Side-chain replacements in a nanobody against an SCP domain-containing protein

The target is an SCP domain-containing protein from Mesangiospermae, or possibly one domain of it: MDTSLLIRYQRDKKSCQFADMSSTKYGMNQLWASGIPVTPQAAVESWVEKKKYYNNVNNTCAPHHNCGVYKQVVWRNSTEVGCAQAKCSKDHVTLIICLYYPPGNVIGQKPY

The starting nanobody, numbered sequentially along its chain like the target, is: EVQLVESGGGLVQAGGSLRLSCVASGITLSGLFLAWYRQPPGNERDWVATIRKTQIYYADSVKGRFTVSRDNAKNTLYLQMNSLEPEDTATYYCWDMLDRIWGQGTLVTVSS

All structures and binding effects here come from computation, not from measurement.

What does T50N do in the binder's CDR2? Prediction: the variant is expected to be a much weaker binder. T50 hydrogen-bonds to the backbone of target S34 and rests against target I36. With asparagine, the complex cannot be modelled reliably. The longer, unbranched side chain probably cannot place a polar group and a nonpolar surface where threonine does.

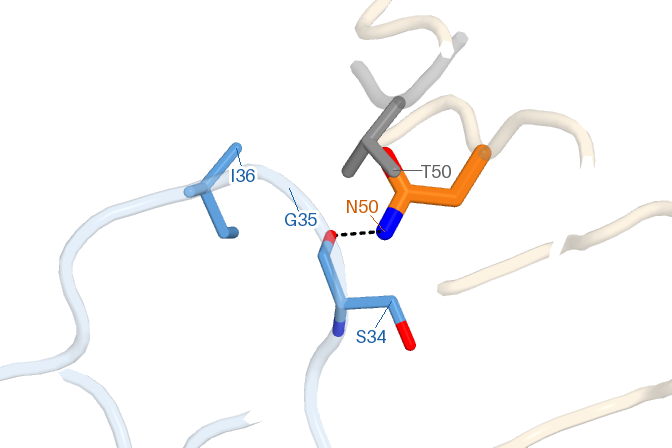
T50N beside target S34, G35 and I36, with the old side chain in gray, the new one in orange and the target's residues in blue. Only one of the repeated predictions is pictured each time, with dashes for its possible hydrogen bonds; some don't hold up in repeat predictions, and the text doesn't count them.

How does F33E, in CDR1, compare with the parent sequence? Prediction: it underperforms in silico. The F33 ring lies against target L31, I36, V38 and S46, a mostly hydrophobic patch. The glutamate variant has no dependable placement, plausibly because covering a charge with such a surface costs it water and offers little in return.

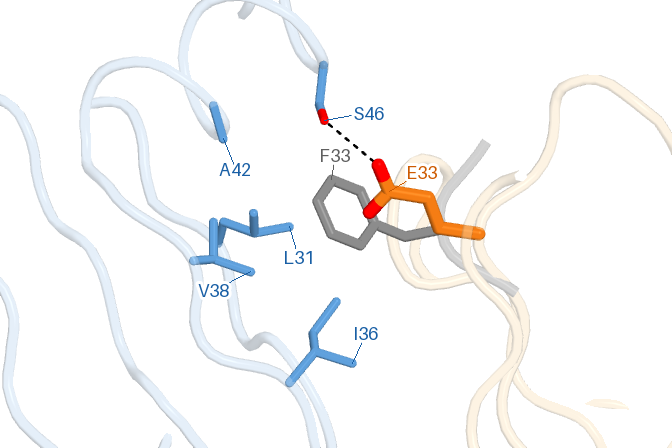
F33E with target L31, I36, V38, A42 and S46.

What about L98P in CDR3? Prediction: this is a poorer predicted binder. L98 sits against helical S46 of the target, and with proline the binding geometry becomes uncertain. Proline has less reach and restricts the backbone, and either could upset the loop's fit.

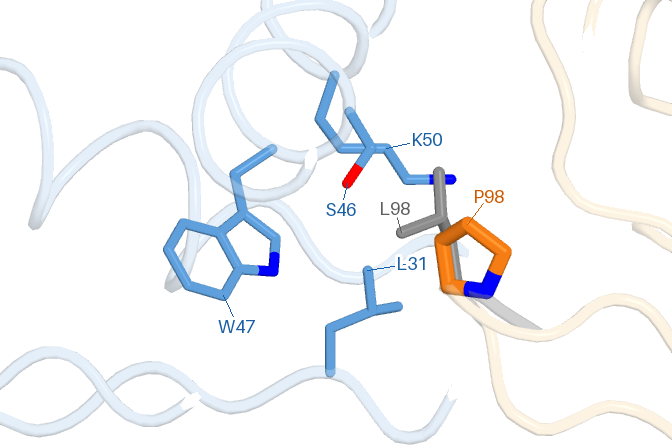
L98P with target L31, S46, W47 and K50.

Does I27L in CDR1 make a difference? Prediction: it performs about like the parent sequence in silico. I27 leans on target H65, whereas leucine only grazes target H65 and Y53. Binder V2 gains contact with H65, which may make up the difference. I27 is retained.

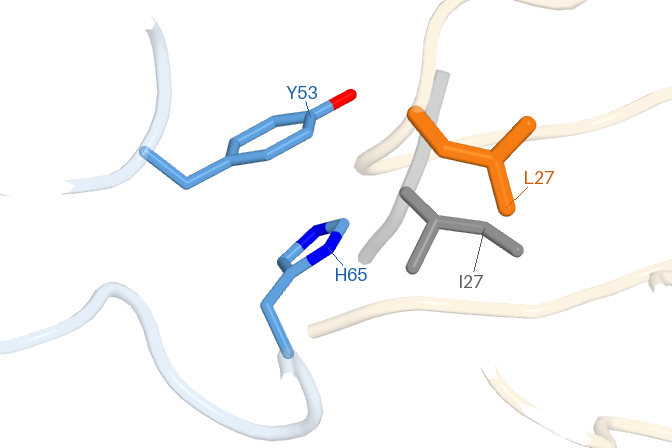
I27L with target Y53 and H65.

What happens with M97L in CDR3? Prediction: a weaker binder is expected. M97 lies along A33 and S34 in a target strand, and the leucine variant yields no trustworthy arrangement. Leucine is also hydrophobic, but its forked shape may fit poorly where flexible methionine can adapt.

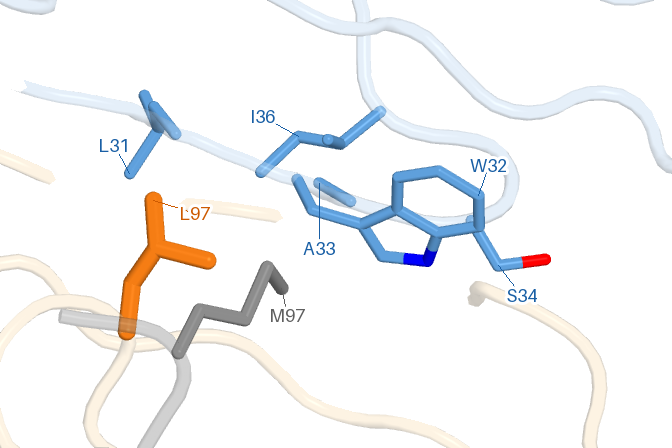
M97L with target L31, W32, A33, S34 and I36.

How does D99Y, also in CDR3, fare? Prediction: it underperforms by a wide margin in silico. D99 forms a salt bridge with target K50. Tyrosine removes that charge and adds a bulky ring, leaving the nanobody's placement in doubt. The lost pairing is a likely cause, though size could also contribute.

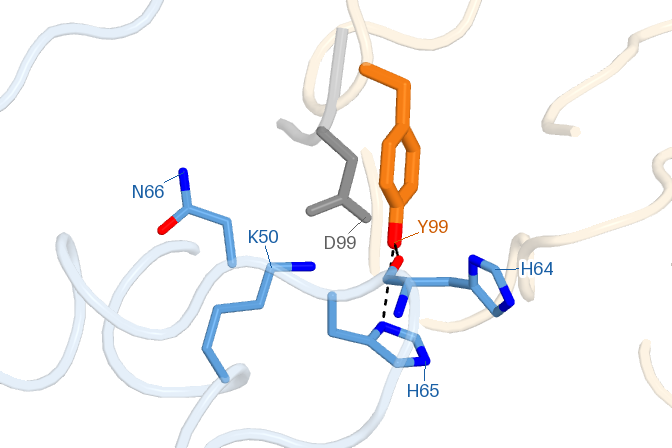
D99Y with target K50, H64, H65 and N66.

What does F33M do? Prediction: the variant is about as good a predicted binder as the parent sequence, which stays unchanged. Methionine keeps the contacts with target L31 and I36 but not those with V38 and S46, while binder D46 comes near the similarly charged target D91. Set beside F33E, this suggests that nonpolar character matters more here than the ring itself.

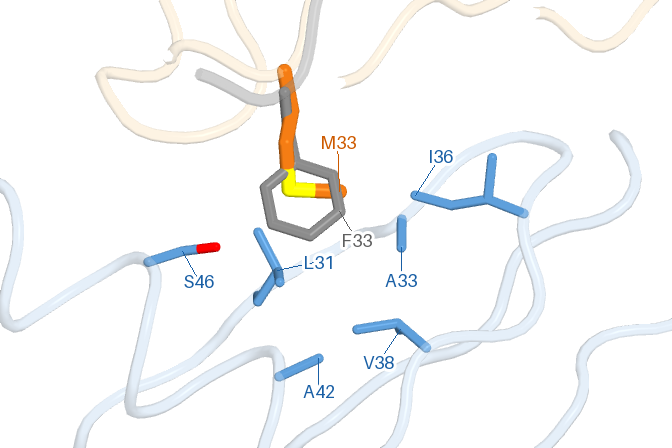
F33M with target L31, A33, I36, V38, A42 and S46.

And F33R at the same position? Prediction: it is expected to be a far weaker binder. Arginine brings a positive charge to the hydrophobic patch that phenylalanine covers, and no reliable complex emerges. With glutamate also unfavorable and methionine tolerated, this part of the target appears to disfavor charge of either sign.

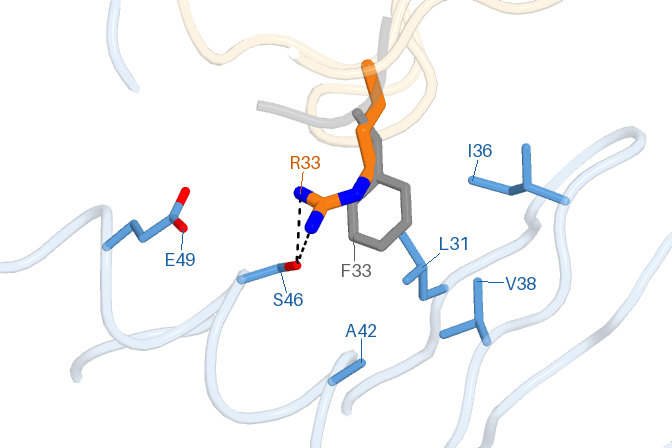
F33R with target L31, I36, V38, A42, S46 and E49.

What is the effect of T28N in CDR1? Prediction: it outperforms in silico and becomes the parent sequence. T28 hydrogen-bonds to target Y53 through both backbone and side chain, and asparagine keeps only the backbone bond. Elsewhere, binder Q55 meets target I36 and binder L98 meets target K50. The benefit may come from a small shift of the whole nanobody, since the local contacts do not account for it.

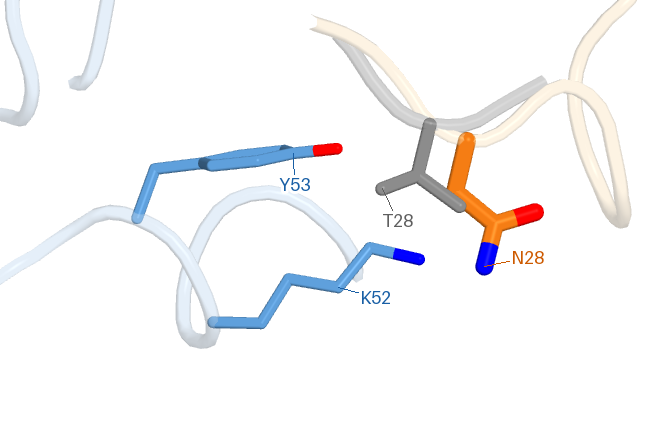
T28N with target K52 and Y53.

How does Y57K in CDR2 affect the new parent sequence? Prediction: the result is a much poorer predicted binder. Y57 spreads across the target loop of G35, I36 and P37, while lysine contacts only G35. Binder L98 gains target L31, but binder F33 loses target I36, binder W47 loses target D91, and binder E44 loses a salt bridge with target K90. A broad ring seems to suit this nonpolar loop better than a thin, charged chain.

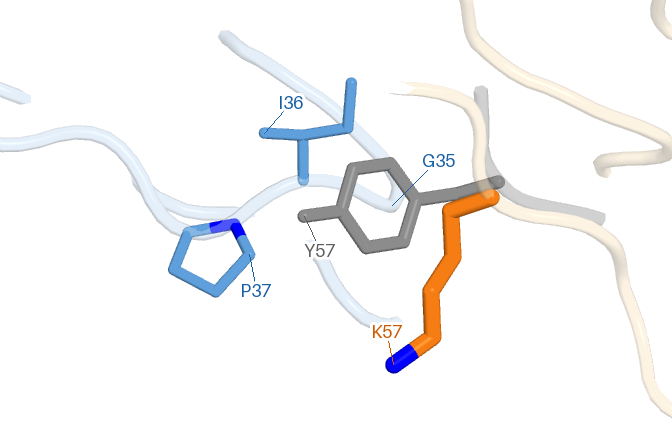
Y57K with target G35, I36 and P37.

What about Q55E, nearby in CDR2? Prediction: it underperforms in silico. Q55 rests on target I36, which glutamate hardly reaches. Binder R52 gains a hydrogen bond to target S46, but binder K53 loses its salt bridge with target E45, and binder L98 leaves target K50. Because the side chains are so alike in shape, the added charge is the likely problem, beside a hydrophobic residue and near an acidic one.

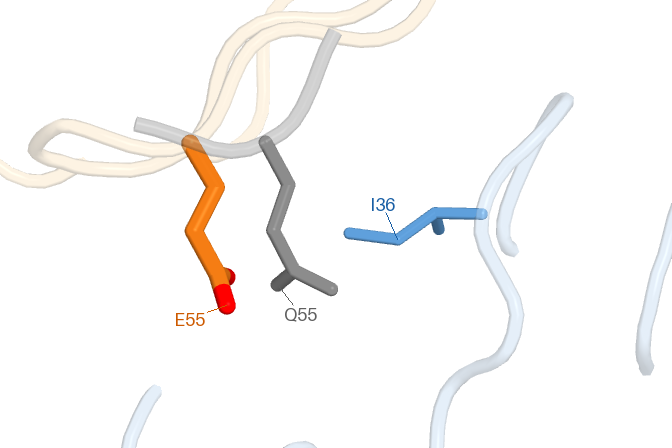
Q55E with target I36.

What does L32R do in CDR1? Prediction: it is expected to be a stronger binder, and it is carried forward. L32 has no consistent target contact, and arginine ends up near target K50, another positive charge. Binder L98 gains contact with target W47. Meanwhile, binder I27 leaves target H65, binder W47 leaves target D91, and binder N28 loses its backbone bond to target Y53. These contacts do not explain the improvement.

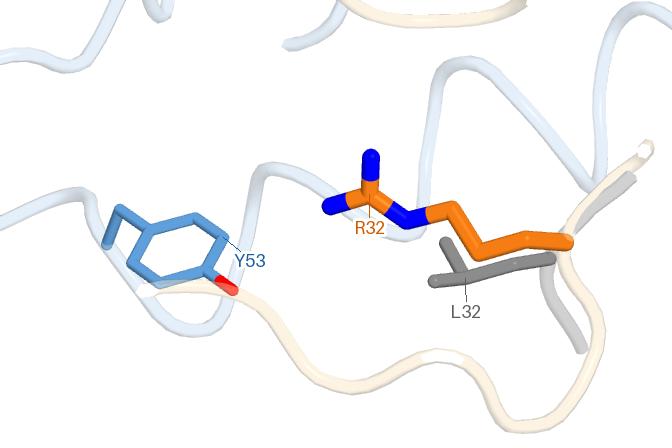
L32R with target Y53.

How does R100N in CDR3 fare? Prediction: it underperforms heavily in silico. R100 touches target F18 in the starting design, but has no steady partner in the current parent sequence, and neither does asparagine. Binder T50 gains target G35, while binder L98 loses target W47. Such modest changes leave the large drop unexplained, although arginine might support the loop's shape.

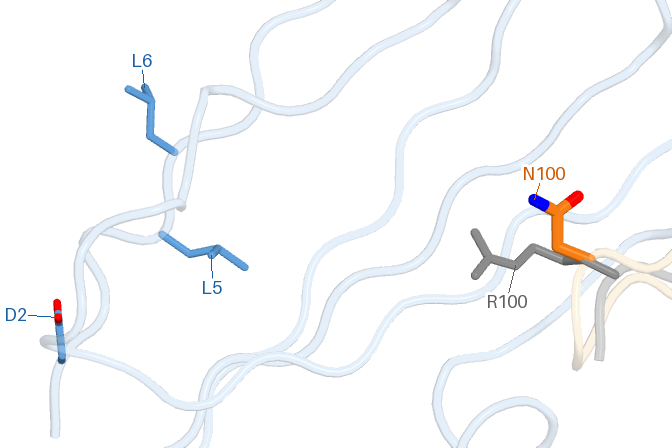
R100N with target D2, L5 and L6.

What happens with M97S? Prediction: this is a better predicted binder and becomes the parent sequence. Where methionine lies on target A33 and S34, serine touches target L31 and hydrogen-bonds to the backbone of target W32. The framework also engages more, with binder R45 making a backbone hydrogen bond to target K90, and binder W47 making one to target D91 while settling against it. A small polar residue may let the nanobody sit closer to the strand, which would also fit the poor result for leucine.

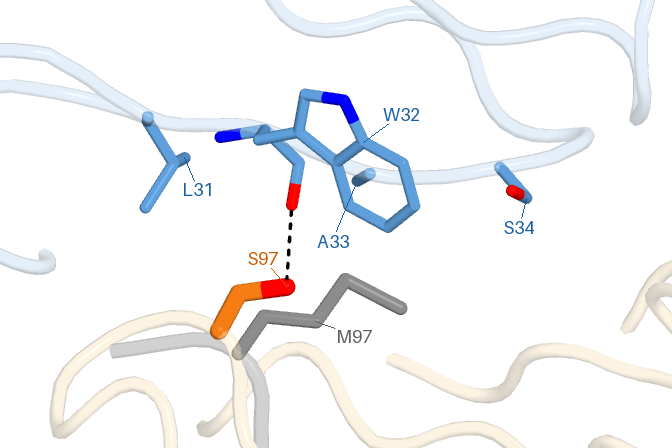
M97S with target L31, W32, A33 and S34.

What does R100P do to this parent sequence? Prediction: the variant is expected to be a weaker binder. R100 now rests against target F18 again, while proline makes no lasting target contact. Losing F18 may contribute, but asparagine was unfavorable even without that contact at stake, so arginine may also have an indirect role.

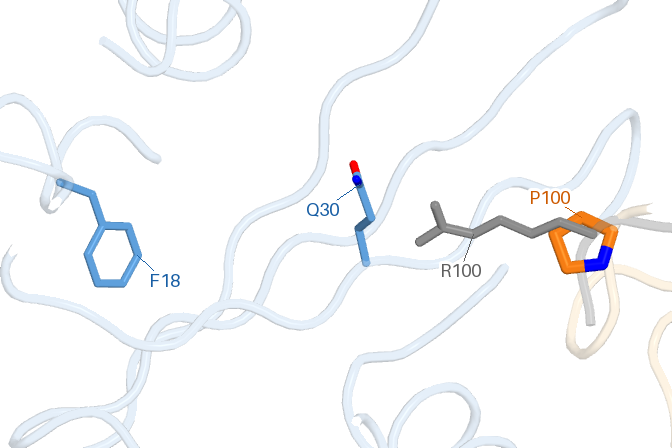
R100P with target F18 and Q30.

Does N28R change anything? Prediction: it is roughly level with the parent sequence in silico, and N28 stays. Asparagine by now only brushes target Y53, and arginine does the same. The position seems to lie at the rim of the interface, where a long, charged side chain can remain in water.

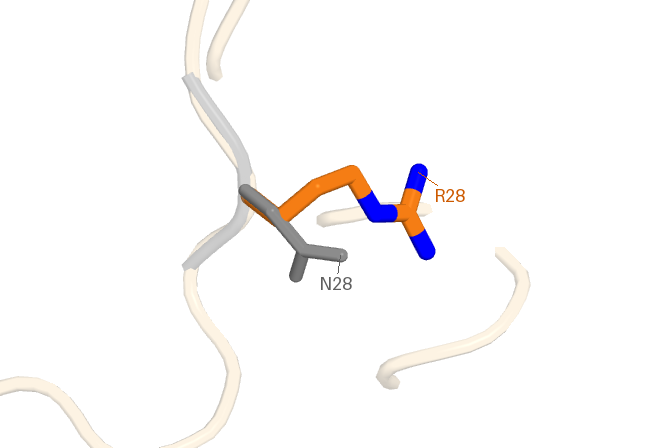
N28R, with no target residue close enough to be drawn.

How does R52N in CDR2 compare? Prediction: it is a far poorer predicted binder. R52 lies against target A42 and forms a salt bridge with target E45, whereas the shorter, neutral asparagine touches target I36 instead. Binder N28 regains its backbone bond to target Y53, but binder F33 loses target L31 and V38, and binder V2 loses target H65. Arginine's reach and charge probably help hold the neighboring hydrophobic contacts in place.

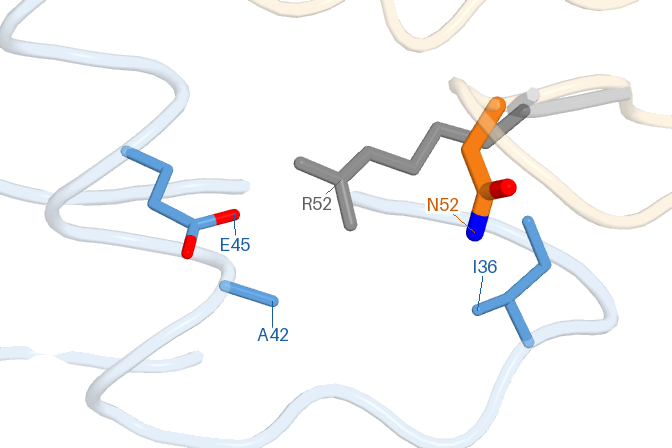
R52N with target I36, A42 and E45.

The best design combines T28N, L32R and M97S. It is expected to be a much stronger binder than the starting nanobody, and its interface is modelled with confidence. Its sequence is: EVQLVESGGGLVQAGGSLRLSCVASGINLSGRFLAWYRQPPGNERDWVATIRKTQIYYADSVKGRFTVSRDNAKNTLYLQMNSLEPEDTATYYCWDSLDRIWGQGTLVTVSS

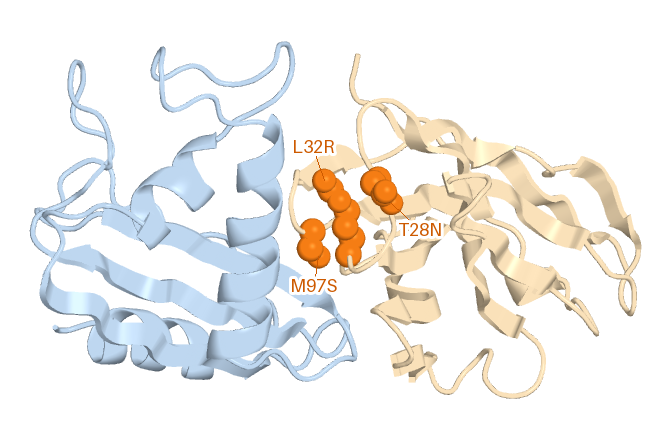
The final complex, with the target in pale blue, the binder in pale orange and the side chains that differ from the start as orange spheres.

For this target, the predictions favor nonpolar cover over the patch around its L31, I36 and V38. That means phenylalanine or methionine at binder position 33, tyrosine at 57 across the target's G35 to P37 loop, and neutral glutamine at 55. Along the target strand, they favor small hydroxyl side chains that bond to its backbone, with binder T50 at target S34 and binder S97 at target W32. Binder Y37, W47 and W95 also line this region, though none was varied.

On the target's helical surface, the predictions favor complementary charges, pairing binder R52 with target E45 and binder D99 with target K50, with leucine at binder position 98 lying against the helix. They also prefer arginine at binder positions 32 and 100 and asparagine over threonine at 28, for reasons the contacts leave unclear. Binder positions 27 and 28 allow some variation. The replacements to avoid, on these predictions, are charges at binder positions 33, 55 and 57, asparagine at 50, leucine at 97, proline at 98 or 100, and those that remove the salt bridges from R52 or D99.